Designing an antibody Fv against an HTH bat-type protein

The target is an HTH bat-type domain-containing protein from Halomarina.

Target sequence: MTVVGKLSVRAEAFDLGRALVAQGVRFELERTVQCDSPLSLWVWTNDTGDYLDRVHERTTVTLDVVDHVDGGVLCTVARDPEASGPSLFDLFADAGMTILAGGGDDERWSFEVRAENRGDVDRFQRTATDHGIDVTVEGVQRLSGPATIQSALTDCQRQTLVAAYEGGYYDTPRRATLADFGEQFDITPRAVSQRLRRGVGNLVEATLIVE

Starting Fv, numbered sequentially along each chain: VH: DVQLQESGPSLVKPSQTLSLTCSVTGDSISSSRWSWIRKFPGNRLEYMGYVFSSNYAGYNPSLKSRISITRDTSKNQYYLDLNSVTTEDTATYYCANSRGEYWGQGTLVTVSA VL: DIVLTQSPATLSVTPGNSVSLSCRASQSIGFNLHWYQQKSHESPRLLIKYAWLHSSGIPSRFRGRGRGTRFRLSINSVETEDFGMYFCQQVHSLNRTFGGGTKLEIK

Here is the predicted structure of the unmutated complex.
């Protein structure tokens, strides 16, 4: 039974949280549209230059600036080269959980996740504890309601479908091959085909199949 | 205010090791990144590398294994060692904090026989 | 290595006029580019951070823009104190390479 979990963790309990902590700064995850992409997050602060300077001067974390607005920057987070284990976000992925929303401040980070069942949330919490990360499960509730396009596809499926469309795989005559996307995503052409097939099947079920 | 000052020889013979010291005042070097940059005749700047901790430094790949950047927190100094120099290493050498806000005045090092 | 190509190599301008200097990266670096000024017999001076942010104490006549692979530094109403060398530096990778520089000189 599909569930939505609400999780929290103290900023000081995980490596990235400790590196990013600063008074008066708030963080908000951006939903990544790319498979295996670096973590992307908004940093909301009154002085983005000062914040970026402090992180880059005083930690081993690199925040690559991707975009900016008044009062905020969108960054990708380079993996800390001194990290010696999976990140908190690797643990979410390993547990088969999809992050629906996430963010934090200098005290706590909160996450809303989708999982196939309560057991996946419990497994995630145990795995996080094994890595020294104390995660609080604030609540778990059954997900009810119709599936949406956003929930019908994994990030990898959506990214691969978009790349195939934009690259001309679906044109007549075709402008791209499965091998092109295999090279792009560092997977075999067979894995690309399977991902595209699963993605299309999920879209058909979510949008075209009426109960 | 943070101040940086380069010191060391102004003349080095080919095949020897070029050794420079950066003395930092106004801030501790302990948990920050500190860089070496050089400017060649003809106004080309080259990033040489940085040091962050005793066990963590990064170097320009073109300088391969002949460069070493180290620090001594008790003296609040960090160092450049460049081995096996040639006349092509003649340049003005700068120390700087890694974000580029504070620079030393630069020291010209000439490599010649 | 990320290669930064600055153009033009030399730019002659009459004080009071405005100029624009270019820096092109060999790959996308987002906004991760700094601009420096270096006058004769001085150390480099950080002007612009992250393509758009002023360093402390930098006059508003200096403006940076660009993202990805194409960046510009504009100087509105050039003053006599602005003549010298200008360098871009990418801070996307740990090997923080510089461009070849643009010399701004009096016409």
């Amino acid at each position: 039974m599909t569930v939505v979990g609400k999780l929290s963790v103290r900023a000081e309990a995980f490596d990235l949280g400790r590196a990013l902590v600063a008074q008066g700064v708030r963080f908000e995850l951006e939903r990544t549209v790319q498979c295996d992409s670096p973590l992307s997050l908004w940093v909301w602060t009154n002085d983005t230059g000062d914040y970026l300077d402090r992180v880059h001067e005083r930690t081993t974390v690199t925040l690559d600036v991707v975009d900016h607005v008044d009062g905020g920057v969108l960054c990708t987070v380079a993996r800390d080269p001194e990290a010696s284990g999976p990140s908190l976000f690797d643990l979410f992925a390993d547990a088969g959980m999809t992050i629906l929303a996430g963010g934090g401040d200098d005290e706590r980070w909160s996450f809303e996740v989708r999982a196939e069942n309560r057991g996946d949330v419990d497994r995630f919490q145990r795995t996080a504890t094994d890595h020294g990360i104390d995660v609080t499960v604030e609540g778990v509730q059954r997900l009810s309601g119709p599936a949406t396009i956003q929930s019908a596809l994994t990030d990898c499926q959506r990214q691969t479908l978009v790349a195939a469309y934009e690259g001309g795989y679906y044109d007549t005559p075709r402008r791209a091959t499965l091998a092109d996307f295999g090279e792009q995503f560092d997977i075999t052409p067979r894995a690309v085909s399977q991902r595209l097939r699963r993605g299309v099947g999920n879209l058909v079920e979510a949008t075209l199949i009426v109960e | 205010d943070v101040q940086l000052q380069e010191s060391g020889p102004s003349l080095v013979k080919p095949s020897q090791t070029l050794s420079l010291t950066c003395s930092v005042t106004g801030d501790s070097i302990s948990s920050s990144r500190w860089s070496w940059i050089r400017k060649f005749p003809g106004n080309r700047l080259e990033y040489m590398g940085y040091v962050f901790s005793s066990n963590y430094a990064g170097y320009n790949p073109s300088l391969k294994s002949r460069i070493s950047i180290t620090r001594d927190t008790s003296k609040n100094q960090y160092y450049l060692d460049l081995n096996s120099v040639t006349t092509e290493d003649t340049a003005t050498y700068y120390c700087a904090n890694s974000r580029g806000e504070y620079w030393g005045q630069g020291t010209l090092v000439t490599v010649s026989a | 290595d990320i290669v930064l190509t600055q153009s033009p190599a030399t730019l002659s301008v009459t004080p009071g006029n405005s100029v624009s200097l270019s820096c092109r990266a060999s790959q996308s670096i987002g906004f991760n580019l700094h601009w420096y000024q270096q006058k004769s017999h001085e150390s480099p001076r950080l002007l612009i951070k992250y393509a758009w942010l002023h360093s402390s104490g930098i006059p508003s006549r200096f403006r940076g823009r660009g993202r990805g692979t194409r960046f510009r530094l504009s100087i509105n109403s050039v003053e006599t104190e602005d003549f010298g060398m200008y360098f871009c530096q990418q801070v996307h990778s740990l090997n923080r390479t510089f461009g070849g520089g643009t010399k701004l000189e009096i016409k």

Every structure and binding effect here is computed, and however plausible, none has been measured.

What do VL G30H and VL L53I do to the starting design?

Prediction: The pair scores above it and becomes the baseline. In CDR-L1, VL Gly30 only grazes the target's Val65, whereas histidine hydrogen-bonds to Asp64 and rests against Val66 on the same strand. In CDR-L2, VL Ile53 settles against the target's helical Gly49, which leucine hardly reaches. Either closer fit could explain the gain.

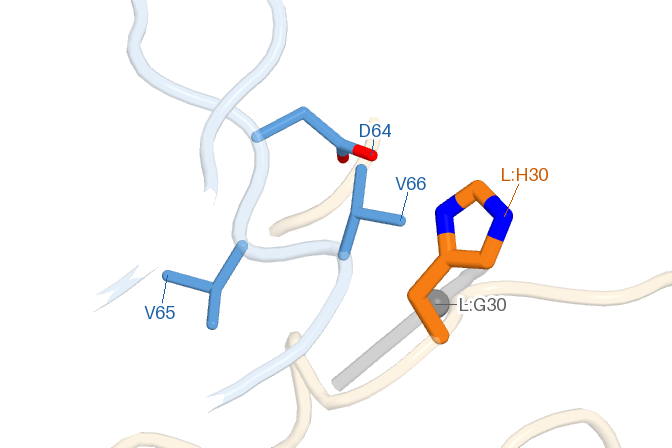
VL G30H beside target Asp64, Val65 and Val66, with the old side chain gray, the new one orange and the target blue. Each close-up shows one of several predicted models, with close polar atoms joined by dashes; only those that persist from model to model count as bonds in the text.

How do VH S32T and VH R33H fare in CDR-H1?

Prediction: Binding is much weaker, with no reliable pose. In the baseline, VH Ser32 hydrogen-bonds to the target's Glu57, while VH Arg33 bonds to the backbone of Glu57 and Thr59. Histidine, shorter and mostly neutral, may be a poor substitute there.

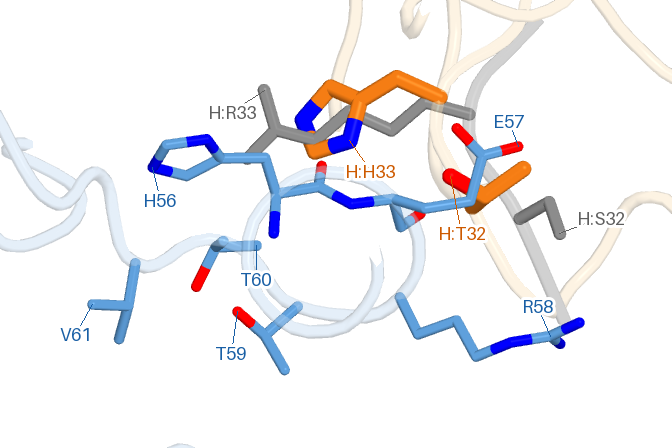
VH R33H and S32T laid onto the earlier pose, near target His56 through Val61.

What happens with VH F52A and VL I53L?

Prediction: The effect is strongly negative. VH Phe52 in CDR-H2 covers the target's Arg58, Thr59 and Thr60, where a helix gives way to a loop, and alanine holds none of them. Restoring VL Leu53 also loosens the contact with Gly49, so both may cost packing.

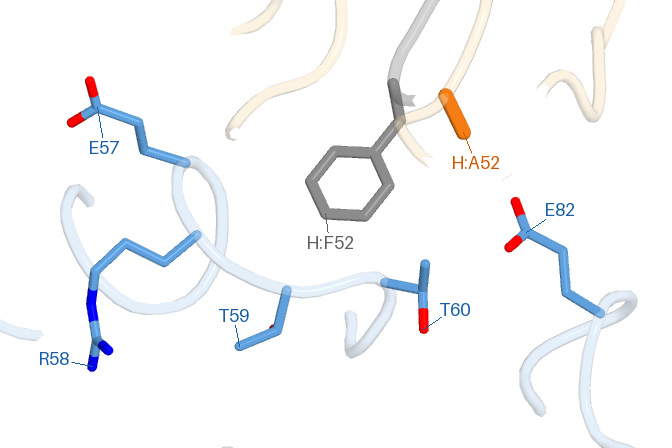
VH F52A near target Arg58, Thr59, Thr60 and Glu82.

What if VH F52M, VL F31L and VL Y50L replace three aromatic rings?

Prediction: This step scores far below the baseline, and its pose is uncertain. Besides the VH Phe52 contacts, it disturbs VL Phe31, which lies along the target's Val65 through His68, and VL Tyr50, which touches Leu52 and Val65 and hydrogen-bonds to His56. Flexible aliphatic chains may not replace so much flat surface at once.

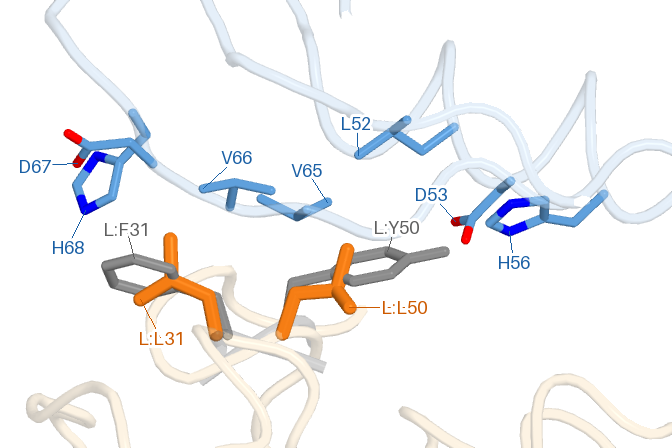
VL F31L and Y50L near target Leu52, His56 and Val65 through His68.

Where do VH R33L and VH F52V leave the design?

Prediction: It is inferior by the score. VH Leu33 still touches the target's Thr60 but loses arginine's hydrogen bonds, and its side chain has no donor to offer. VH Val52 meets Thr60 and Glu82 while giving up Arg58 and Thr59.

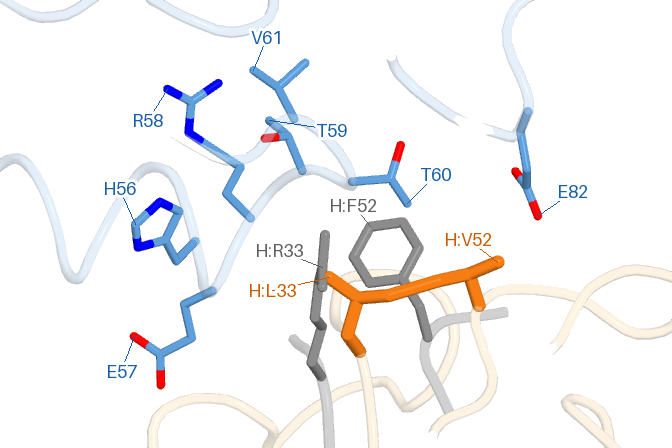
VH R33L and F52V near target His56 through Val61 and Glu82.

How about VH R33I with VH N97D?

Prediction: Binding is far weaker, and the model cannot place the Fv with confidence. Isoleucine removes the charge and side-chain donors of VH Arg33. VH Asn97 in CDR-H3 just brushes the target's Glu57, so an aspartate there may add repulsion.

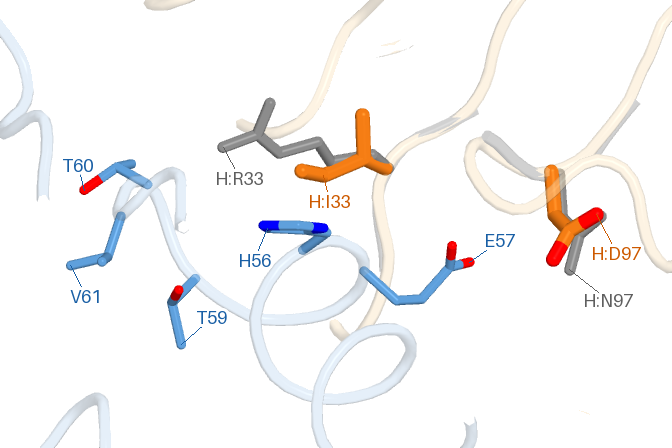
VH R33I and N97D laid onto the earlier pose, near target His56, Glu57 and Thr59.

What comes of VH S98N, VH R99H and VL H30V?

Prediction: The trio falls far below the baseline, without a dependable pose. VH Ser98 scarcely meets the target, but VH Arg99 lies against Asp53 and bonds to Glu57 through its backbone. Histidine probably suits that acidic helix less well, and VL Val30 cannot keep the side-chain hydrogen bond to Asp64.

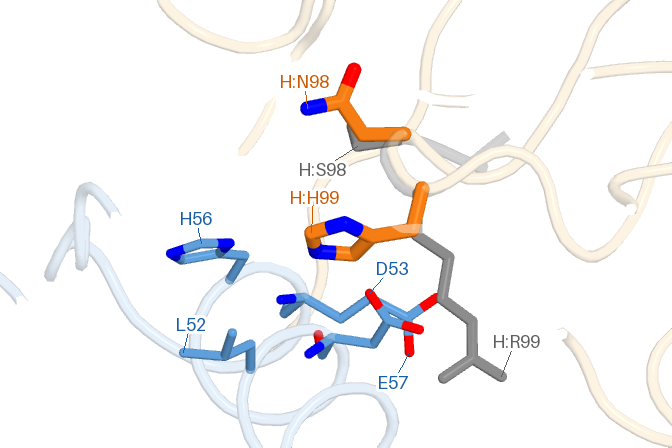
VH R99H and S98N near target Leu52, Asp53, His56 and Glu57.

What is the effect of VL F31H and VL N32H?

Prediction: It is sharply negative, and no trustworthy pose emerges. VL Phe31 pairs backbone to backbone with the target's Val65, while VL Asn32 hydrogen-bonds to Asp64 and the Val65 backbone. Two histidines may upset this close fit along the strand.

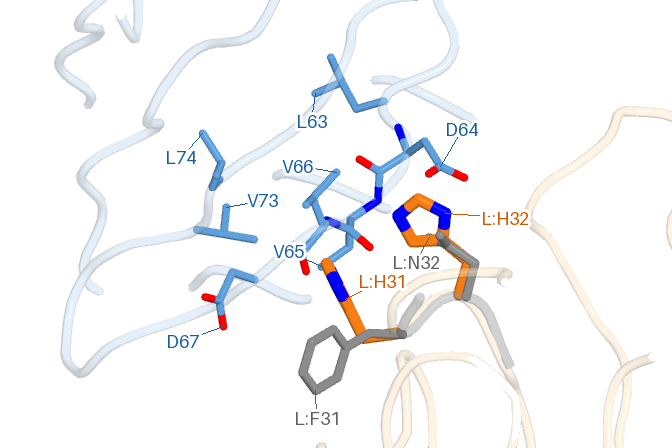
VL F31H and N32H laid onto the earlier pose, near target Leu63 through Asp67.

How do VH S32I and VL S93Q compare with the baseline?

Prediction: They score above it, and both carry forward. VH Ile32 gives up serine's hydrogen bond to the target's Glu57 but still packs there, perhaps with more nonpolar surface. VL position 93, in CDR-L3, has no lasting contact before or after. The contacts do not clearly explain the gain.

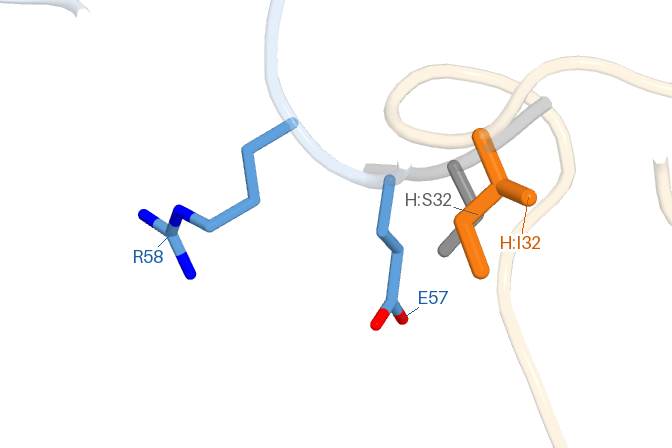
VH S32I beside target Glu57 and Arg58.

What follows from VH R33N and VH F52Y?

Prediction: Binding is much weaker. In this baseline VH Arg33 only skims the target's His56, Thr59, Val61 and Thr62, and the shorter asparagine skims His56 alone. VH Tyr52 touches Thr60 just as phenylalanine does. Lost charge may matter, since these small contact changes hardly account for the drop.

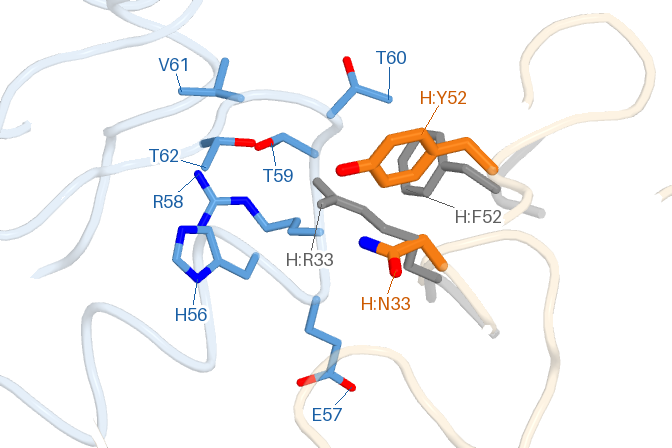
VH F52Y and R33N near target His56 through Thr62.

What about VL F31L with VL W52H?

Prediction: The variant is far inferior by the score. VL Leu31 keeps phenylalanine's contacts along the target strand. VL Trp52 in CDR-L2 spans Val65 and His68, but the smaller histidine reaches only His68. Uncovering the hydrophobic Val65 is a plausible cause, though not an isolated one.

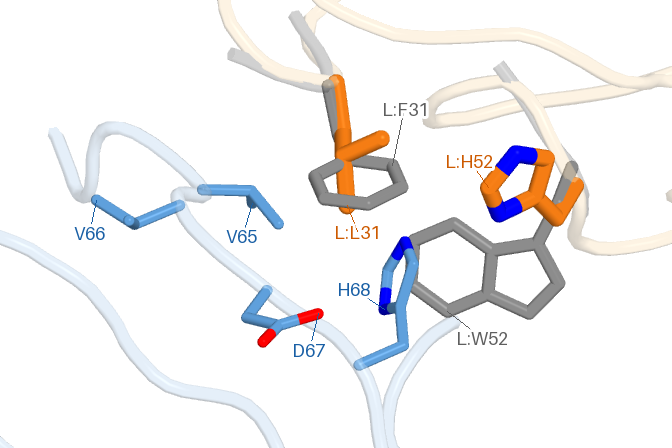
VL F31L and W52H beside target Val65 through His68.

Where does a step with VH S31T and VL F31N land?

Prediction: It lands well below the baseline, with a doubtful pose. VH Ser31 is only at the fringe of the target's Glu57 and Arg58. The likelier cause is VL Asn31, a small polar residue where a ring lay against Val65 and Val66.

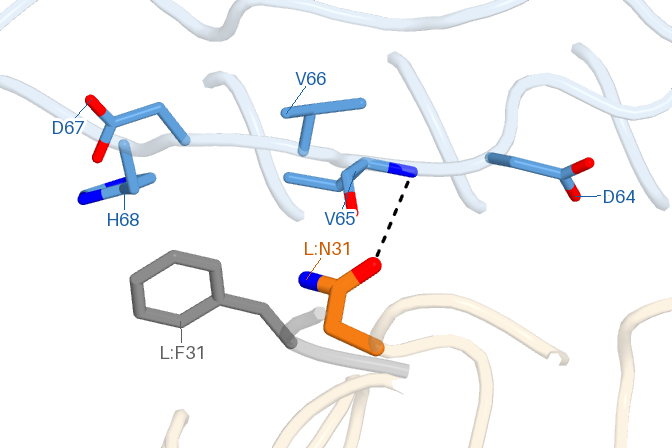
VL F31N beside target Asp64 through His68.

What do VH R33K, VH F52L and VL F31L do together?

Prediction: Binding is about unchanged, and the baseline stays. VH Lys33 turns arginine's glancing contacts into packing on the target's Thr60 and a hydrogen bond to Thr62. VH Leu52 shifts from Thr60 to Glu82, and VL Leu31 keeps its backbone bond to Val65 but loses His68. Gains and losses may cancel.

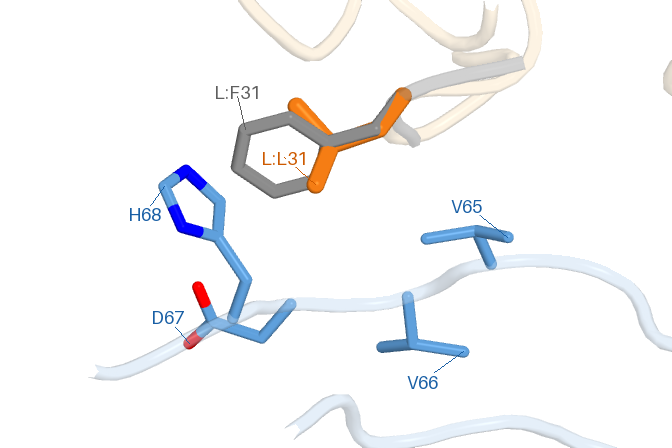
VL F31L beside target Val65 through His68.

How does the Fv respond to VH F52L, VH S53N and VL L94G?

Prediction: Binding is stronger, and all three mutations join the baseline. VH Leu52 only brushes the target's Thr60, where phenylalanine packed, and neither VH position 53 nor VL position 94 makes a stable contact before or after. The benefit may be indirect, as VH Ile32 moves from Glu57 onto Thr59 and Thr60, and VH Ser54 gains a hydrogen bond to Glu82.

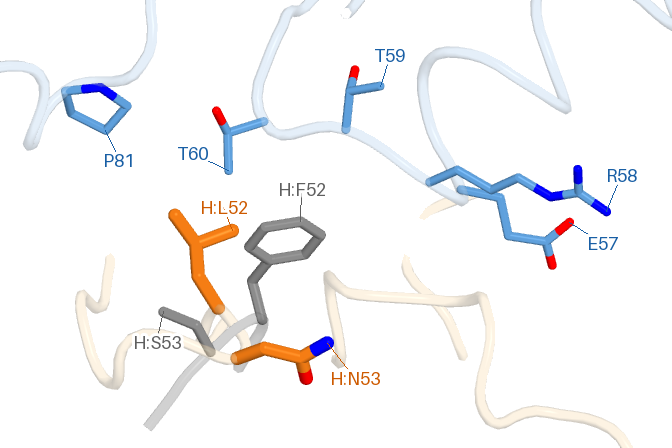
VH F52L and S53N near target Glu57 through Thr60 and Pro81.

What results from VH S31H and VH R33N?

Prediction: The effect is negative. VH Arg33 now hydrogen-bonds to the target's Thr62 and the backbone of His56, Thr60 and Val61. Asparagine, probably too short, keeps none of this. VH His31 also trades serine's hydrogen bond to Glu57 for simple packing.

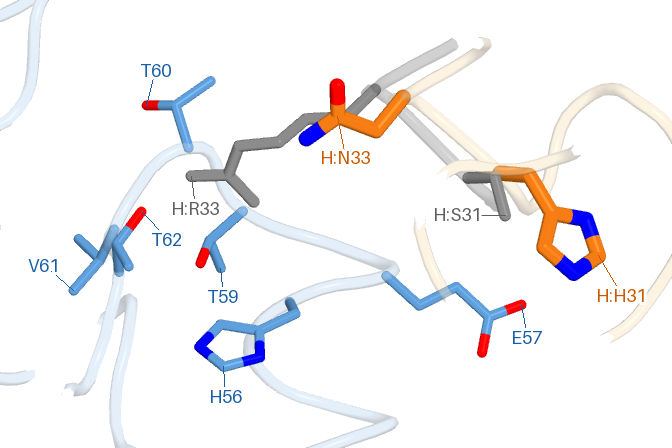
VH R33N and S31H near target His56, Glu57 and Thr59 through Thr62.

How do VH R33Y and VL Y50D change things?

Prediction: The design scores far lower and has no credible pose. A rigid tyrosine is unlikely to reproduce the hydrogen bonds of VH Arg33. VL Asp50 replaces a ring that covered the target's Leu52 and Val65 with a negative charge, on an already acidic surface.

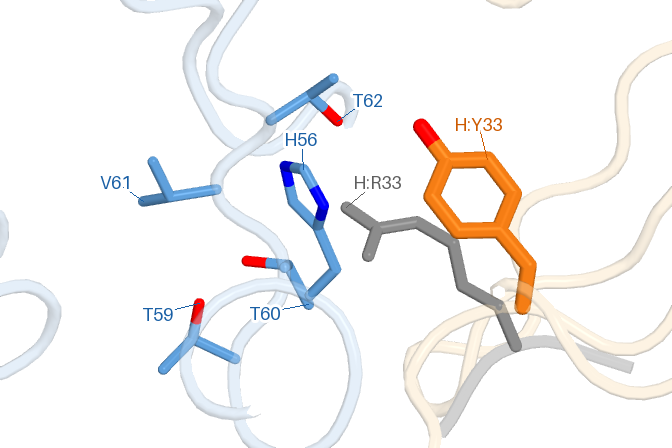
VH R33Y laid onto the earlier pose, near target His56 and Thr59 through Thr62.

What happens when VH R33K is paired with VL H92F?

Prediction: The pair is superior by the score and is kept. VH Lys33 gives up arginine's bonds to the target's Thr60 through Thr62 and bonds instead to the backbone of His56, Glu57 and Thr59, where a positive charge should suit the end of a helix. VL Phe92 in CDR-L3 packs against Asp64 in place of histidine's hydrogen bond, and VH Arg99 gains a salt bridge to Asp50. The credit cannot be divided between the mutations.

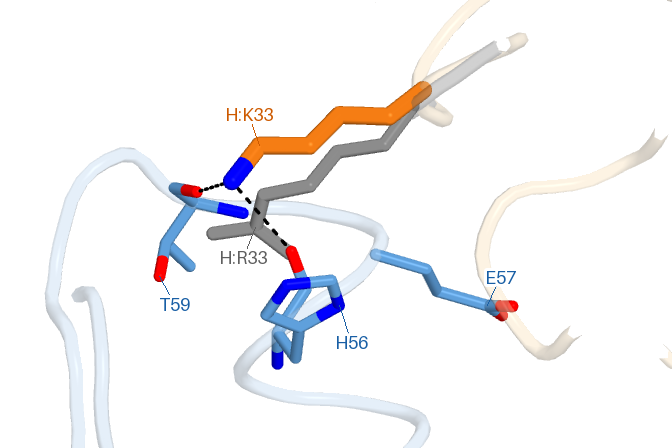
VH R33K near target His56, Glu57 and Thr59, with the old binder laid onto the new pose.

That design is the best overall, with a confidently modelled interface and predicted binding far stronger than the start. It carries VH S32I, R33K, F52L and S53N, and VL G30H, L53I, H92F, S93Q and L94G.

Final sequence: VH: DVQLQESGPSLVKPSQTLSLTCSVTGDSISSIKWSWIRKFPGNRLEYMGYVLNSNYAGYNPSLKSRISITRDTSKNQYYLDLNSVTTEDTATYYCANSRGEYWGQGTLVTVSA VL: DIVLTQSPATLSVTPGNSVSLSCRASQSIHFNLHWYQQKSHESPRLLIKYAWIHSSGIPSRFRGRGRGTRFRLSINSVETEDFGMYFCQQVFQGNRTFGGGTKLEIK

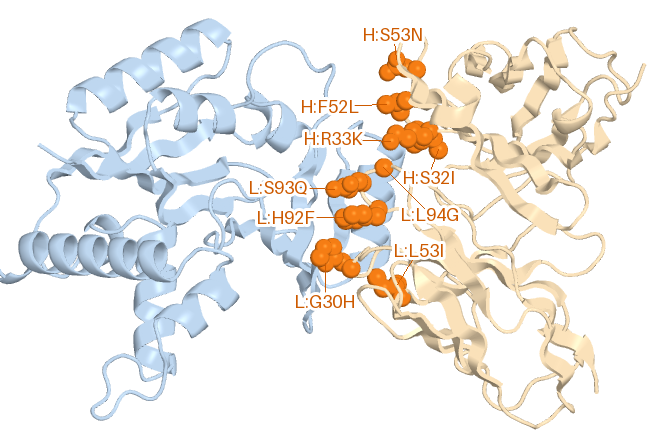
The final complex, with the target pale blue, the binder pale orange and the changed side chains as orange spheres.

The predictions favor positive charge facing the target's acidic residues. VH Arg99 forms salt bridges with Asp50, Asp53 and Glu57, while framework residues VL Lys49 and VL Arg67 pair with Asp53 and Asp67. At VH position 33 they favor a long, positive hydrogen-bond donor, lysine or arginine, with VH Ile32 packing alongside and VH Tyr56 reaching the target's Thr60 and Asp80.

Along the target strand from Asp64 to His68, they favor backbone hydrogen bonds to Val65 from VL Phe31 and VL Asn32, with aromatic cover from VL Phe31, Tyr50 and Trp52, and VL His30 and Phe92 at the edge. VH position 52 can do without its ring, though of the replacements tried only leucine appears in an improved design.

Since every step combines mutations, the warnings are inferences. The predictions argue against neutral residues at VH position 33, polar ones at VL position 31, shrinking VL Tyr50 or Trp52, and adding acids near the target's own.